Engineer: The target is a bacterial PAS domain-containing protein.

Target sequence: MDKHEHRAELVSGFLKEQKEIFDLSDQGIYAFLDDDCRVCNSKFAKMLGYDSPEEWFKVNVKGAFPSVFLANKSQQTLVNAYQRAIEKGVGSTIEVTWKKKSGGDVDTTVILVPVAYQGHTFALHFVS

Starting minibinder: GEEEEAALRQRVEDARPQLDVIMRIVPAVARKRRRERGESGGDDSASFSELPEGVRNLVDYLHATLEANPDVLAALSQEEKDSFFSIFDN

Predicted structure:
Amino acid sequence: MDKHEHRAELVSGFLKEQKEIFDLSDQGIYAFLDDDCRVCNSKFAKMLGYDSPEEWFKVNVKGAFPSVFLANKSQQTLVNAYQRAIEKGVGSTIEVTWKKKSGGDVDTTVILVPVAYQGHTFALHFVS
Amino acid sequence: GEEEEAALRQRVEDARPQLDVIMRIVPAVARKRRRERGESGGDDSASFSELPEGVRNLVDYLHATLEANPDVLAALSQEEKDSFFSIFDN
């Protein structure tokens, strides 16, 4: 199994385990492993002005997830919090401004919660 | 000192939203489980063993954090503590 197939199966299995949280939460939620392996719920996609999680996932980020989705002022803040979550297992609460598909901004609070899955650390991002 | 108090305040503020996430999800799970069983009525509580694995992991994370940080736990309101710890009742 090549690395892309393994990572896609890993993210799919993670989503299956987290499905009730994703479906039932009144917050936007996403999880990110890399640019090609990310998932979100419908609330997060709609918060950014996408019609579906699939549309959000299809956005070509070319290794630059932060610059595609985040206002400049929030990029380093989110990157730092994400790195702490996956490297040190430390959650946090941060303020993040997102770029909407339509070109405007939305200000949010993001709660990062590290969770273990099959030997990997994911960060669940609860966005409201 | 003031630095230590500010750090504690930040850790408490970090814990409250995590608690809020959990306390929004647990009743939603309880309502969904009642609908799946065909039951009407009942409260919106669920015990730890009734929660899906993903939700149990969130609860375990916050529980471990509070156990490791008794000052954070002590700074939560009694209502917050009662709501969270009721998950572990039978």

Analyst: All structures and binding effects here are inferred by computation, not observed.

Engineer: The first step is E13F, in the binder's first helix. What happens?

Analyst: It ranks level with the start, which remains the reference. The glutamate only grazes target T93, as does the phenylalanine. Binder I25 picks up a contact with target I21, but the new ring seems to have little to rest against.

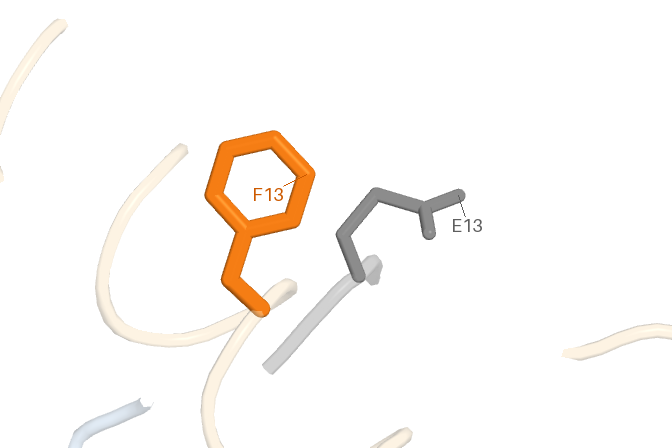
E13F, with the old side chain gray and the new one orange; target residues, blue in close-ups, are too distant to appear. Dashes in these pictures mark polar contacts in a single prediction; a bond that most other predictions lack is treated as absent in the text.

Engineer: What about E53R, in the second helix?

Analyst: Predicted affinity is essentially unchanged, so E53 stays. That glutamate lies against target E17, putting two negative charges together. Arginine keeps the packing and forms a salt bridge instead, while binder I25 trades target S25 for F126. The contacts don't explain why the better charge match earns nothing.

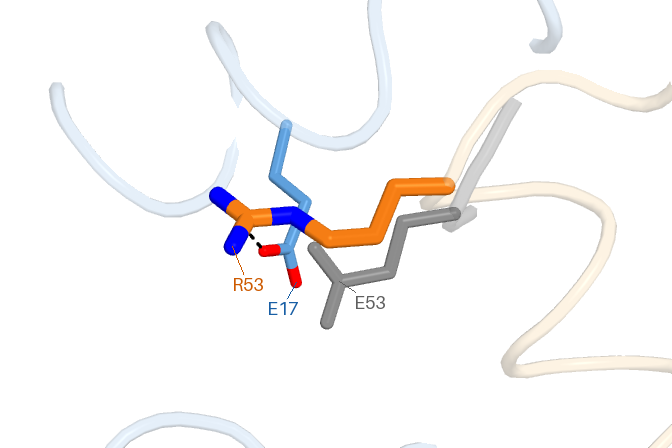
E53R beside target E17.

Engineer: And P52R, in the loop just before that helix?

Analyst: It scores far below the reference. The proline rests against target E20, whereas the arginine variant cannot be placed reliably on the target. A salt bridge to E20 might seem plausible, but there is no dependable structure to support one.

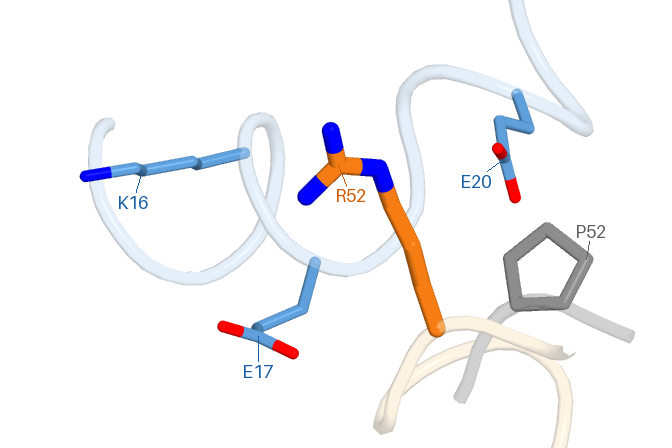
P52R with target K16, E17 and E20.

Engineer: How does the opposite charge, P52E, fare?

Analyst: The calculation strongly disfavors it, and the binding arrangement is again uncertain. Glutamate could repel target E20, but repulsion alone cannot account for both charges doing so badly.

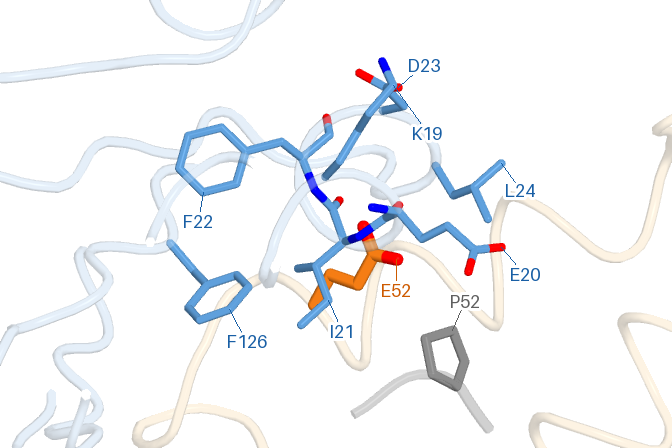
P52E overlaid on the reference pose, with target residues including E20, I21 and L24.

Engineer: And a small, neutral side chain, P52A?

Analyst: That also ranks far lower, with no trustworthy placement. Alanine brings neither charge nor bulk, so the common factor is the loss of proline. Its ring restricts the backbone and probably shapes the loop as well as meeting target E20.

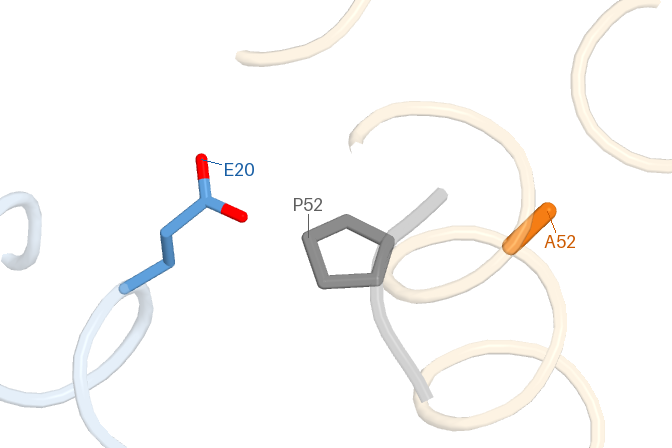
P52A overlaid on the reference pose, beside target E20.

Engineer: What does L58S do in the second helix?

Analyst: It is expected to reduce affinity sharply. The leucine sits against a hydrophobic patch made of target I21, V113 and F126. Serine is short and polar, so it presumably cannot cover that surface, though the variant's own contacts are too uncertain to describe.

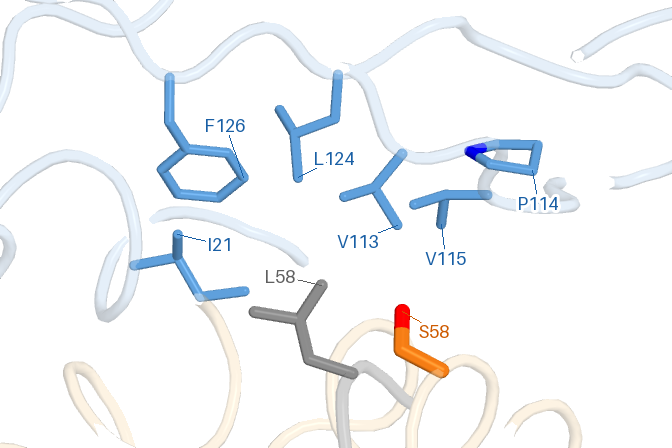
L58S among target I21, V113, L124 and F126.

Engineer: Next door, what about N57K?

Analyst: The modelled interaction gets much stronger, and this becomes the reference. Asparagine makes a hydrogen bond to target E17. Lysine forms a salt bridge with E17, lies along target E17 and V115, and hydrogen-bonds to the backbone of target A116. Its long carbon chain and charged tip appear to suit a site that is partly nonpolar and partly acidic. Elsewhere, binder D14 gains a backbone hydrogen bond with target T93, and binder I25 meets target I21.

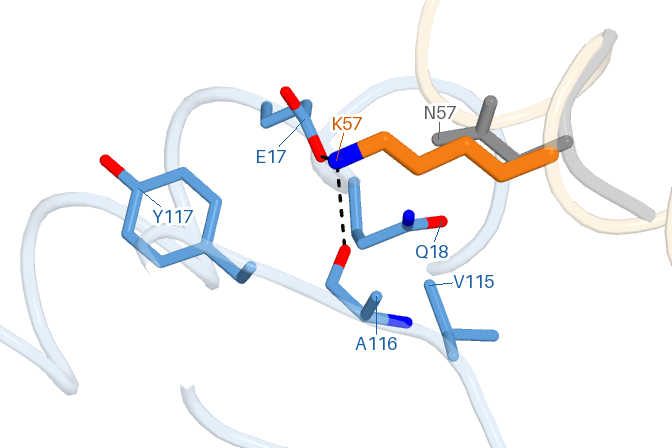
N57K with target E17, V115 and A116.

Engineer: From there, what follows from K57E?

Analyst: It ranks far below the new reference. No reliable complex emerges, but the likely trouble is that glutamate brings a negative charge toward target E17 and cannot donate lysine's hydrogen bond to the target's A116 backbone.

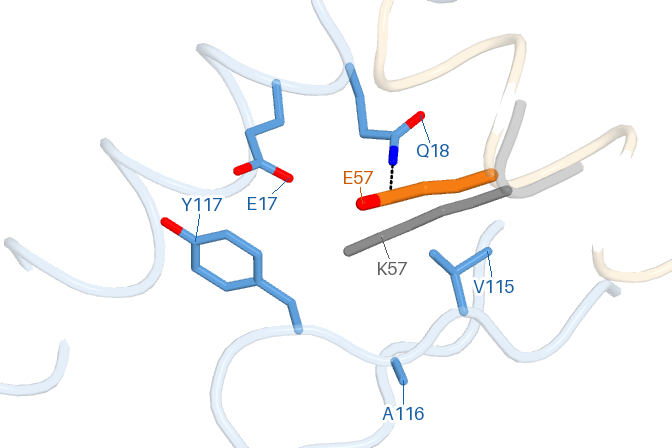
K57E with target E17, V115 and A116.

Engineer: And an aromatic ring there, K57F?

Analyst: Predicted affinity falls steeply. How this variant would sit is unclear. Phenylalanine could in principle cover target V115, but its rigid ring offers neither the charge nor the hydrogen bond donor that lysine supplies.

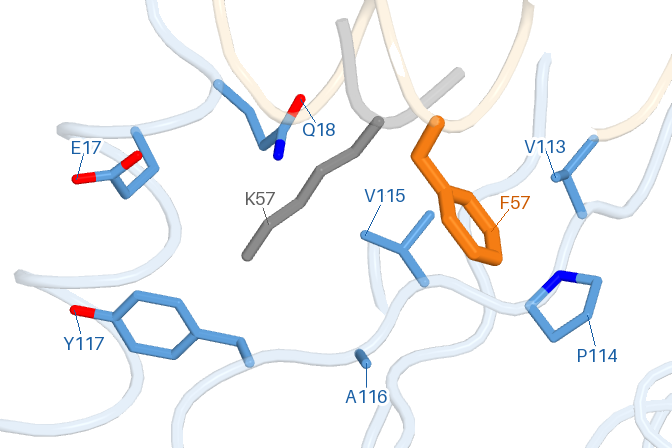
K57F near target E17, V115 and Y117.

Engineer: What happens with L58G?

Analyst: It scores far below the reference. In that design the leucine touches target I21, V113, L124 and F126. Glycine removes the side chain, leaves the placement in doubt and may also loosen the helix. Together with serine, it suggests that this patch needs a substantial hydrophobic partner, even with binder K57 present.

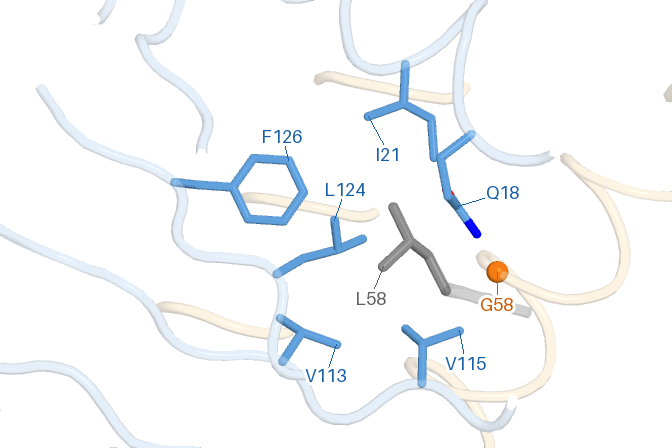
L58G overlaid on the reference pose, among target I21, V113, L124 and F126.

Engineer: How about K57M?

Analyst: The modelled interaction gets much weaker, so lysine stays. Methionine is similarly long and flexible, and it fits against target E17, V115 and Y117, but the salt bridge and the bond to target A116 are gone. Binder D14 also loses its hydrogen bond with target T93, while binder E53 no longer holds its charge near E17. Across the residues tried at 57, the inference is that packing is insufficient without the positive, hydrogen-bonding tip.

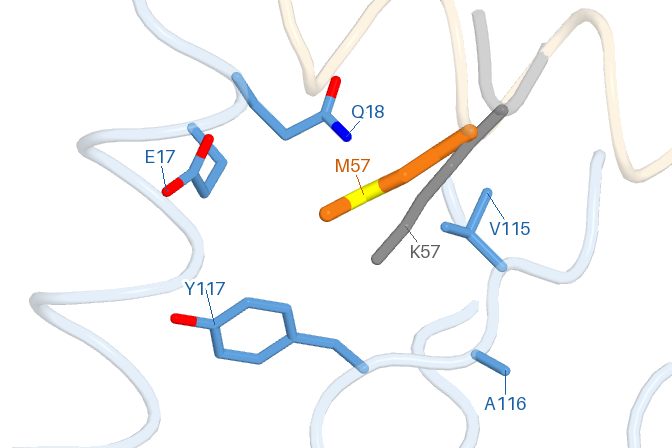
K57M with target E17, V115 and Y117.

Engineer: The next mutation is V55L, also in the second helix. How does it rank?

Analyst: Higher, and it joins N57K in the reference. Oddly, valine packs against target I21 while the larger leucine only brushes it. Binder A28 and K32 gain packing on target L24 and E20 respectively, and binder Y61 adds a hydrogen bond to the backbone of target G89. Against that, binder D14 loses its bond with target T93, and binder L58 loses touch with target I21. The benefit may come from a small resettling of the whole interface.

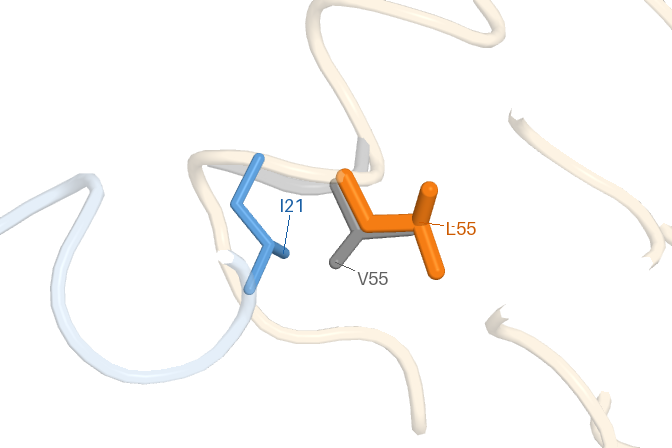
V55L beside target I21.

Engineer: Back in the first helix, what does E13K do?

Analyst: It is expected to reduce affinity and is dropped. Either side chain only skims target T93. Binder Q18 gains a contact with target I111, binder L58 exchanges target F126 for L124, and binder Y61 loses its bond to target G89. Those distant losses may matter, but nothing at position 13 itself explains the result.

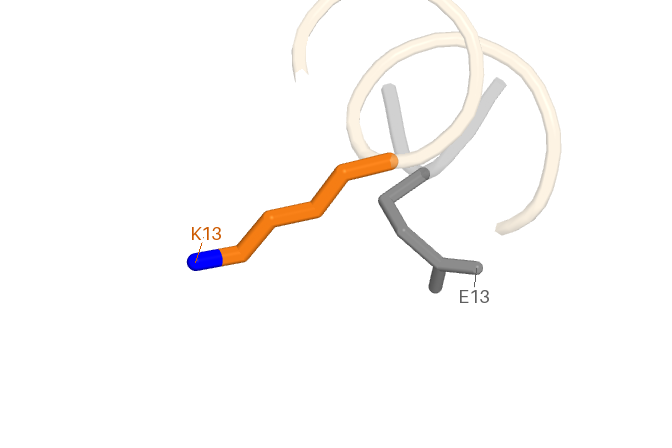
E13K, with no target residue near enough to be drawn.

Engineer: And I25L, further along that helix?

Analyst: It scores about the same, so isoleucine is kept. Both isomers contact target I21 and S25. Leucine also reaches target L24, and binder D14 meets target S92, but binder R24 and A28 lose their packing on target Q27 and L24 respectively. The gains and losses seem to cancel.

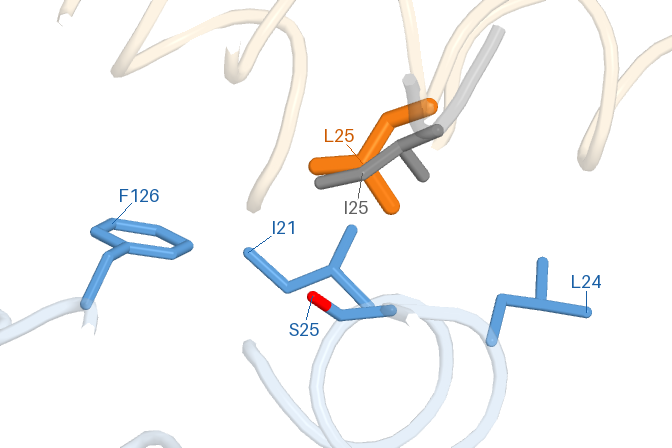
I25L with target I21, L24, S25 and F126.

Engineer: What does P52R do now that K57 and L55 are present?

Analyst: It is heavily disfavored by the calculation. Arginine finds no lasting partner in place of proline's contact with target E20, and the binder shifts. Binder V29 gains target L24, but binder P17 leaves target T93 and I111, and binder V21 also leaves I111. That fits the idea that the loop proline helps position the wider binding face.

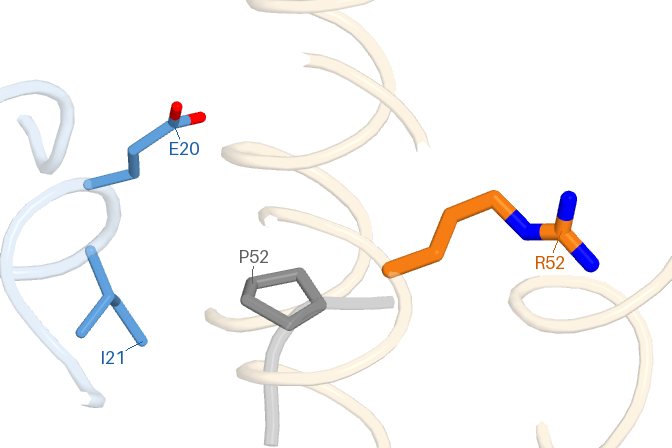
P52R with target E20 and I21.

Engineer: What about A28K, in the first helix?

Analyst: The ranking hardly moves, and alanine stays. Both residues lean on target L24, and lysine makes no salt bridge despite the nearby target D26. Binder Y61 loses its bond to target G89. The position seems to have room for a longer side chain without rewarding this one.

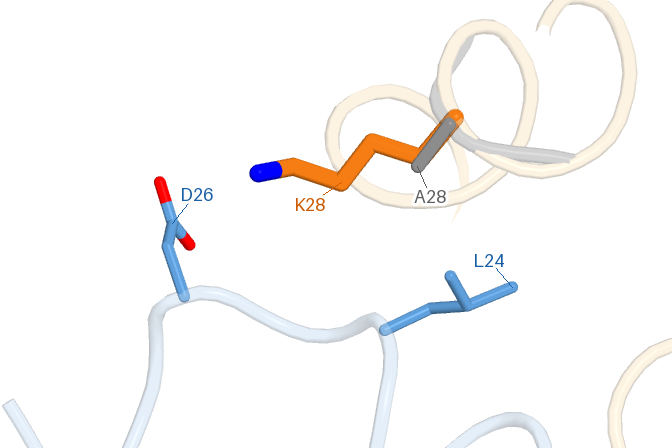
A28K with target L24 and D26.

Engineer: And P17G, in the same helix?

Analyst: It is expected to enhance affinity and becomes the reference. Proline presses on target T93 and I111, which glycine scarcely reaches, while binder D14 gains packing on target S92. Reduced contact at 17 doesn't explain a gain. Proline within a helix disrupts backbone hydrogen bonding, so removing it may let this stretch settle better, although glycine is itself a poor helix former.

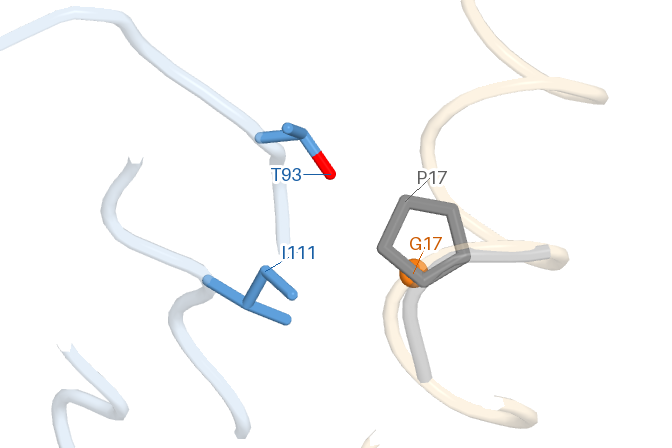
P17G with target T93 and I111.

Engineer: Which design comes out best overall?

Analyst: P17G/V55L/N57K, which ranks far above the start and has a confidently predicted interface.

Its sequence: GEEEEAALRQRVEDARGQLDVIMRIVPAVARKRRRERGESGGDDSASFSELPEGLRKLVDYLHATLEANPDVLAALSQEEKDSFFSIFDN

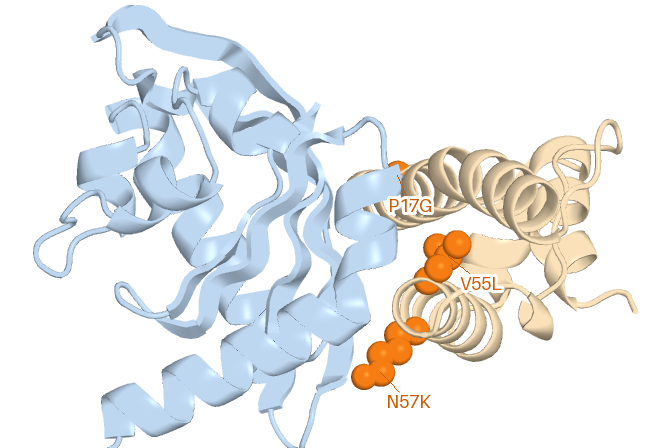
The final complex, with the target pale blue, the binder pale orange and the P17G/V55L/N57K positions as orange spheres.

Engineer: So what does this target want from a binder?

Analyst: The predictions favor a hydrophobic center bordered by positive charges. In the center, binder L58 covers target I21, V113 and F126, and binder V21 covers target I111 and F126. Binder I25 and L55 both pack against target I21 in the final model, with leucine preferred over valine at 55. Binder Y61 lies on target V113 and P114 and hydrogen-bonds to the target backbone at G89 and G91.

At the border, the clearest preference is lysine at binder 57, reaching target E17 and the A116 backbone. Binder R24 pairs with target D26, and binder K32 and R33 with target E20. The roles of those three, and of binder V21 and Y61, rest on modelled contacts alone. Added positive charge is not favored everywhere: it makes little difference at binder 28 and 53, and ranks lower at 13.

For the binder's backbone, the calculation favors proline in the loop at 52 but glycine over proline in the helix at 17. The changes it most strongly argues against are replacing P52, shrinking L58 to serine or glycine, and exchanging K57 for an acidic or nonpolar residue.